# A nanobody against bacterial glutaredoxin, mutation by mutation

Target, bacterial glutaredoxin: MTDDSQARIAQLVKENEVLLFMKGTPLFPQCGFSSKAISILDHLGVDYGTVDVLQDQGIRQGIKQFSDWPTIPQLYVKGEFVGGSDIMMEMYEAGELHTLFAKGAAA

Starting nanobody, numbered sequentially along the chain: EVQLVESGGGLVQPGRSLTLSCAASGFTVSLWSMGWYRQAPGKQRELVAAIKGERFNYADSVKGRFTISRDNAKNSIYLQMNSLRPEDTALYYCAAANSLNVDRIYWGQGTQVTVSS

All structures and binding changes are a model's predictions for each variant's interface, not measurements.

## Round 1: V102K

The binder's V102, in CDR3, rests against the target's strand residues L19 and G49. In this model, V102K appears to leave the nanobody worse at binding. The variant cannot be placed reliably, probably because a long, charged side chain suits this nonpolar patch poorly.

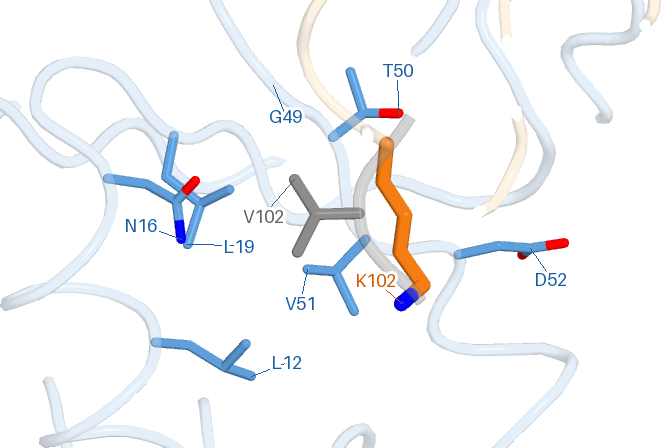
V102K overlaid on the earlier pose, with the old side chain gray, the new one orange and target residues, including L19 and G49, blue. Here and below, any dashes link polar atoms that lie close in one sampled model; the description keeps to bonds found in a majority of the models.

## Round 2: A50I

A50, in CDR2, touches L27 and F28 on a target loop. A50I is predicted to weaken binding. No dependable complex emerges; isoleucine matches these hydrophobic neighbours chemically, so I suspect its bulk.

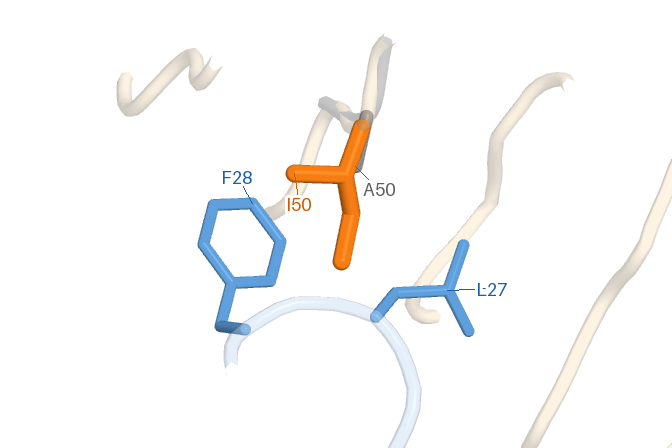
A50I overlaid on the earlier pose, beside target L27 and F28.

## Round 3: S33V

Next, S33V changes a CDR1 serine lying against target L27. The predicted outcome is a decline in binding. The binder's placement becomes uncertain, perhaps because branched valine needs more room than serine.

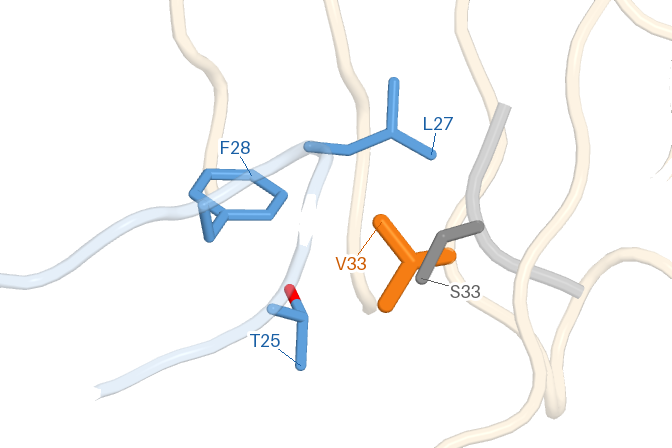
S33V with target T25, L27 and F28.

## Round 4: G35T

G35, in CDR1, only grazes target L27. Computed against the best design so far, G35T comes out negative for binding. There is no trustworthy pose, but glycine may leave space for the leucine that threonine would fill.

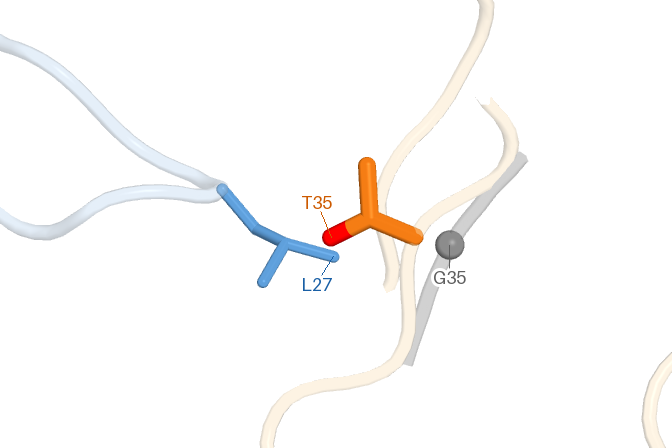
G35T superposed on the earlier pose, near target L27.

## Round 5: A97V

A97, in CDR3, also brushes target L27. With A97V, predicted binding goes down. The model settles on no clear arrangement, and the two extra methyl groups plausibly crowd that same leucine.

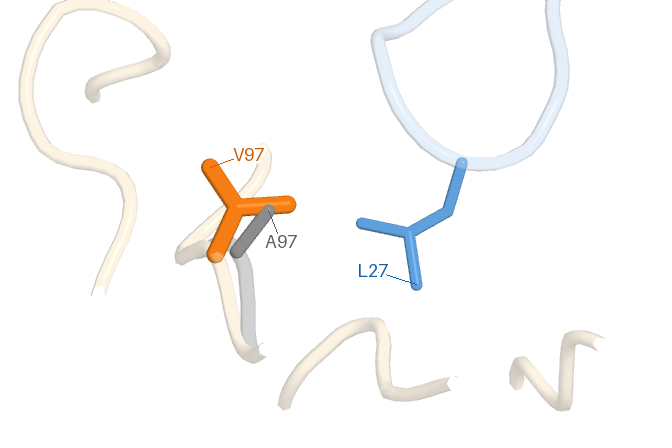
A97V laid onto the earlier pose, near target L27.

## Round 6: S33W

S33W puts tryptophan where the binder's serine meets target L27. In this model, it appears to make a poorer binder. The docking is unreliable, as with valine, suggesting that this position needs serine's small size, its hydroxyl, or both.

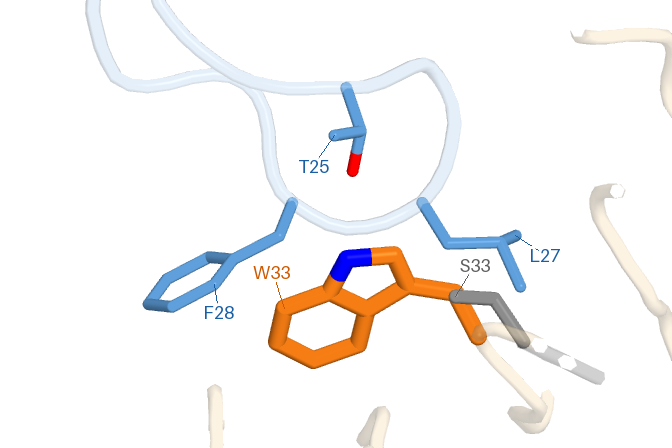
S33W with target T25, L27 and F28.

## Round 7: A50L

A50L replaces the CDR2 alanine beside target L27 and F28. The computational screen predicts weaker binding. No convincing pose results, so moving the branch one carbon farther out than in isoleucine apparently offers no rescue.

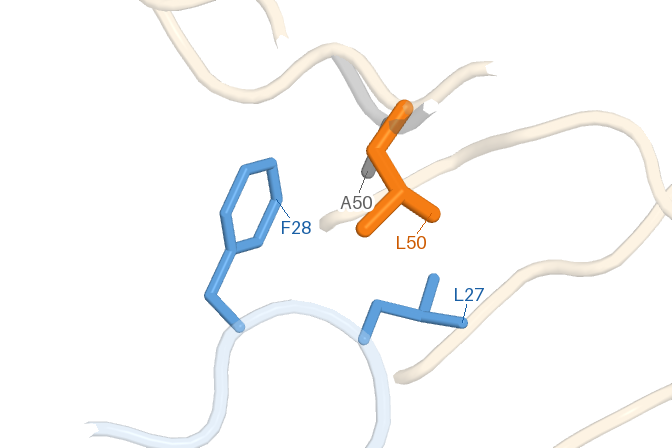
A50L beside target L27 and F28.

## Round 8: A50F

The same alanine, touching target L27 and F28, becomes aromatic in A50F. The modelled result is a decline in binding. Any ring stacking is unresolved, since the complex is uncertain. Three larger hydrophobic residues now point toward a size limit here.

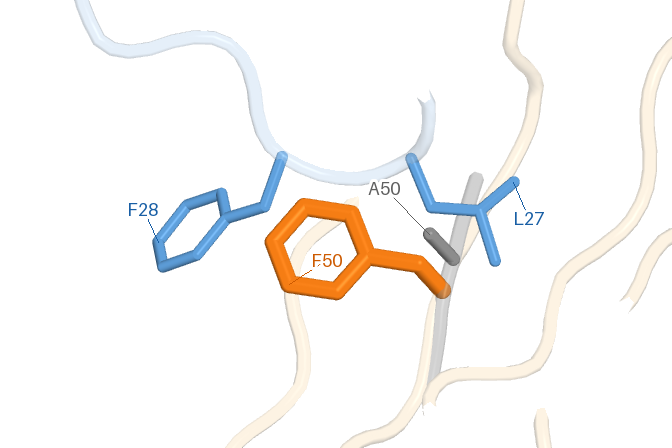
A50F beside target L27 and F28.

## Round 9: K52V

K52, in CDR2, lies against target F28. Compared with the best design so far, K52V computes as unfavorable for binding. Its contacts cannot be read with confidence, but valine may be too short to cover the ring as lysine's methylenes can.

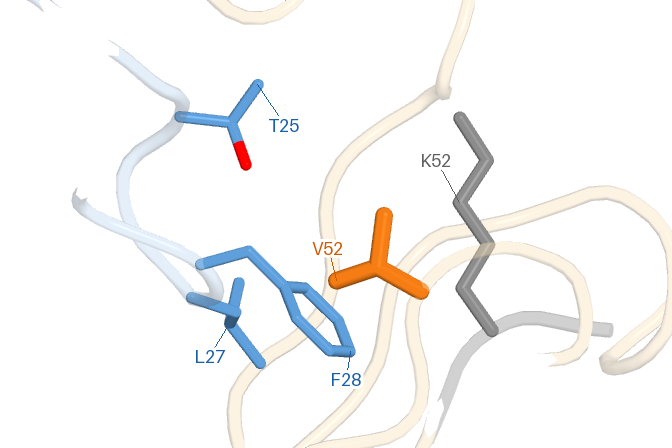
K52V overlaid on the earlier pose, with target T25, L27 and F28.

## Round 10: R104W

R104, in CDR3, hydrogen-bonds to target N16 and forms a salt bridge with target D47. With R104W, expected binding falls. The variant has no well-defined placement, plausibly because tryptophan cannot reproduce arginine's charge and hydrogen-bonding geometry.

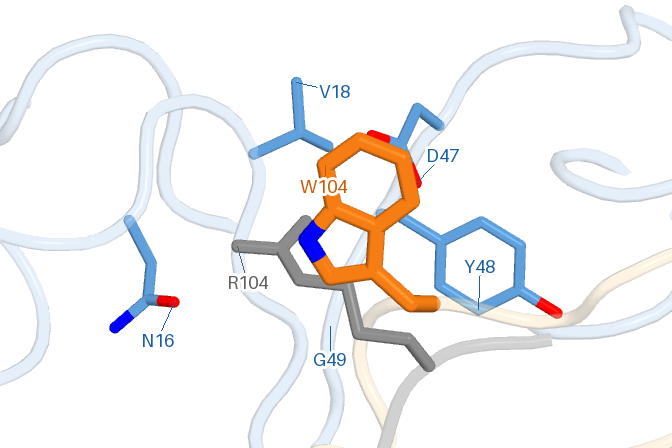
R104W superposed on the earlier pose, near target N16, D47 and Y48.

## Round 11: N101I

The best design so far is still the starting nanobody, whose CDR3 residue N101 skims target T50 and V51. In this model, N101I appears to leave it better at binding, and the mutation is carried forward. Isoleucine settles against L12 on a target helix, probably burying nonpolar surface that asparagine left unused.

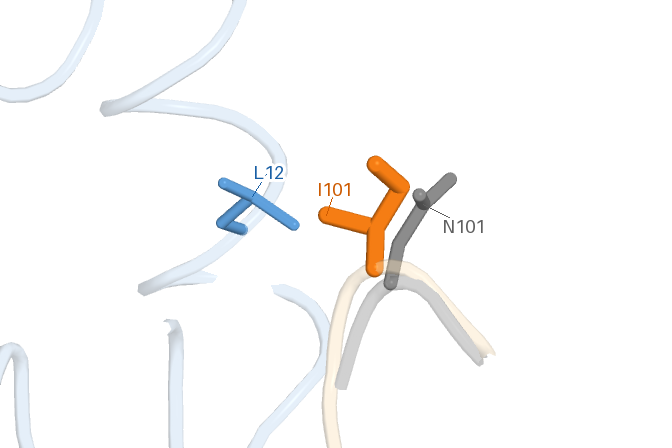
N101I with target L12.

## Round 12: G35W

On the design carrying I101, G35W replaces the glycine that lightly touches target L27. It is predicted to weaken binding greatly. The model finds no credible complex, and together with threonine this suggests little room for a side chain.

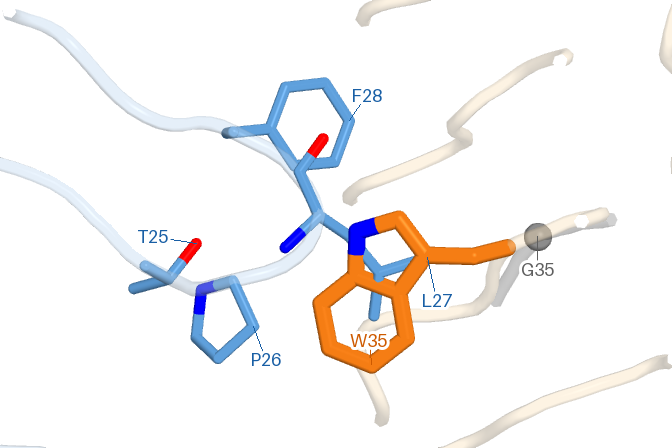
G35W laid onto the earlier pose, with target T25, P26, L27 and F28.

## Round 13: V102K

V102K is now made alongside I101, again replacing the valine against target L19 and G49. The predicted outcome is a steep decline in binding. The pose is again unresolved, so the neighbouring isoleucine apparently cannot offset a charge on this patch.

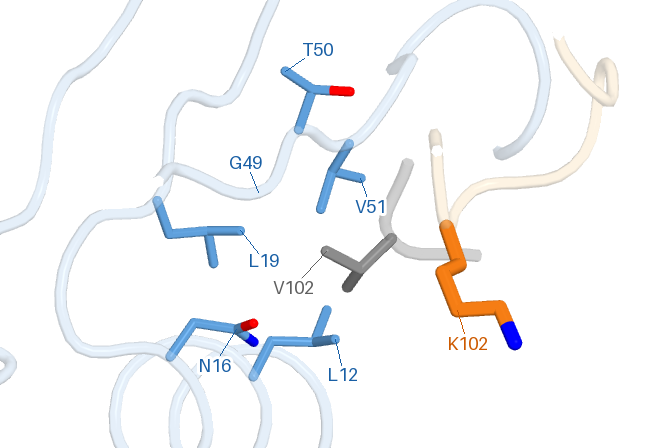
V102K with target residues including L12, L19 and G49.

## Round 14: D103Q

D103, in CDR3, makes a backbone-to-backbone hydrogen bond with the target's strand residue T50. Computed against the best design so far, D103Q is positive for binding, and it is kept. Glutamine preserves that bond and also reaches target T25. The added contact may explain the gain, though removing a negative charge could contribute.

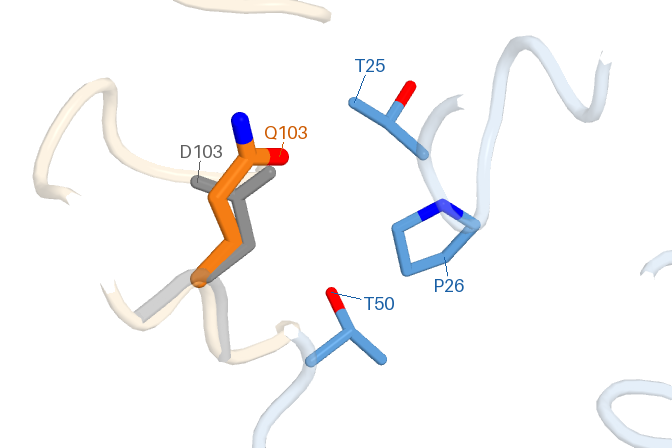
D103Q with target T25, P26 and T50.

## Round 15: L100S

L100, in CDR3, has no persistent contact with the target. With L100S, predicted binding goes up, and the mutation joins N101I and D103Q. Serine makes no lasting contact either, so the contacts do not explain the gain.

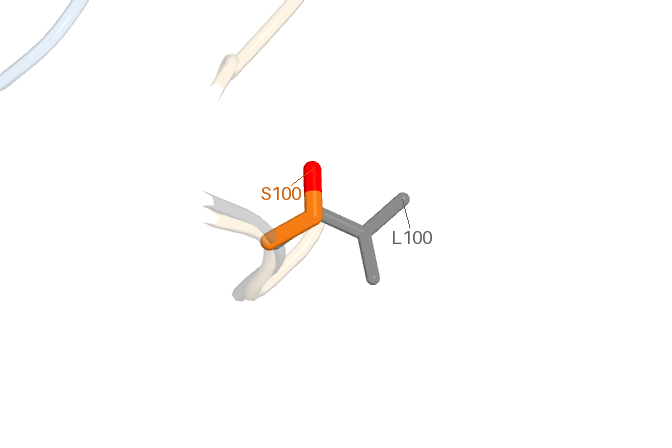
L100S, with no target residue near enough to draw.

## Round 16: I51L

The binder's I51, in CDR2, makes only glancing contact with target F28. In this model, I51L appears to leave binding no better or worse, and it is not kept. Leucine is just as peripheral, which probably makes the two isomers interchangeable.

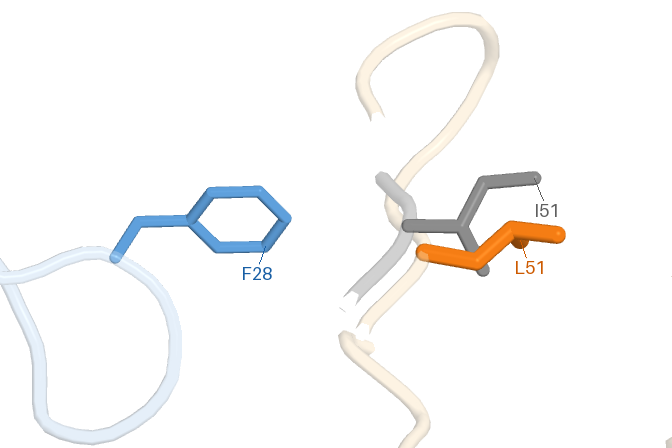
I51L near target F28.

## Round 17: K52L

K52L replaces the CDR2 lysine resting on target F28. It is predicted to leave binding about the same, so lysine stays. Leucine maintains the contact with the ring. Set beside K52V, this suggests that nonpolar reach or shape matters more than charge.

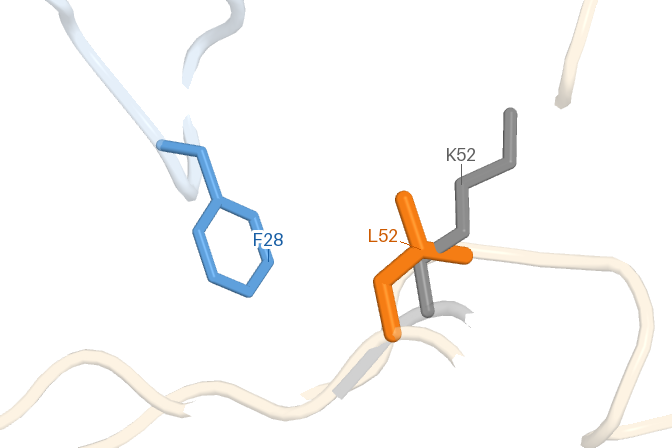
K52L against target F28.

## The design with L100S, N101I and D103Q

The best design overall carries these three CDR3 mutations. It is predicted to bind far better than the starting nanobody, although confidence in its modelled interface is only moderate.

Final nanobody: EVQLVESGGGLVQPGRSLTLSCAASGFTVSLWSMGWYRQAPGKQRELVAAIKGERFNYADSVKGRFTISRDNAKNSIYLQMNSLRPEDTALYYCAAANSSIVQRIYWGQGTQVTVSS

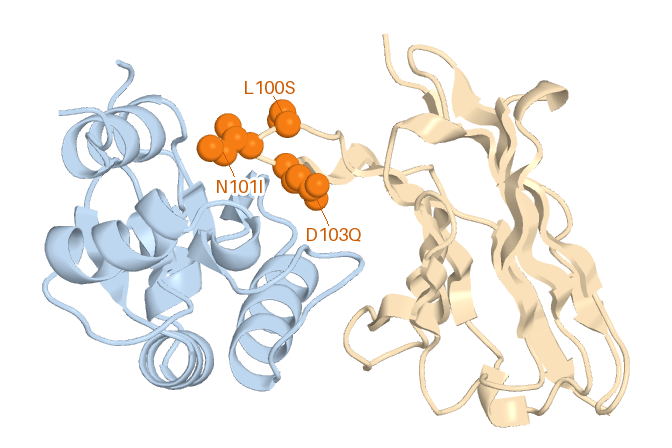
The final complex, with the target pale blue, the binder pale orange and the side chains changed by L100S, N101I and D103Q as orange spheres.

## What this target wants from a binder

The predictions favor a close-fitting cradle for the target's loop residues L27 and F28. The binder's S33, Y37, L47 and A50 surround the leucine, while its A50, K52, R55 and N57 meet the phenylalanine. Binder Y37 and N57 also hydrogen-bond to the loop's backbone, though neither is varied here. Small residues are preferred at binder positions 33, 35, 50 and 97, where every enlargement tried lowers predicted binding. Position 52 accepts lysine or leucine, but not the shorter, beta-branched valine.

Along CDR3, the predictions favor hydrophobic isoleucine at 101 against target L12, and valine at 102 against target L19 and G49. Glutamine at 103 touches target T25 while its backbone pairs with target T50. Arginine at 104 retains its hydrogen bond to target N16 in the final model, where it lies against target Y48 and G49 and the salt bridge is no longer seen. Binder I105 covers target P26, and serine is preferred to leucine at 100 for reasons that remain unclear.

The changes to avoid, on these predictions, are extra bulk around target L27, lysine at binder position 102 and tryptophan at 104. A light contact alone does not signal spare room: binder G35, A97 and N101 all start with one, yet only position 101 benefits from the replacement tried.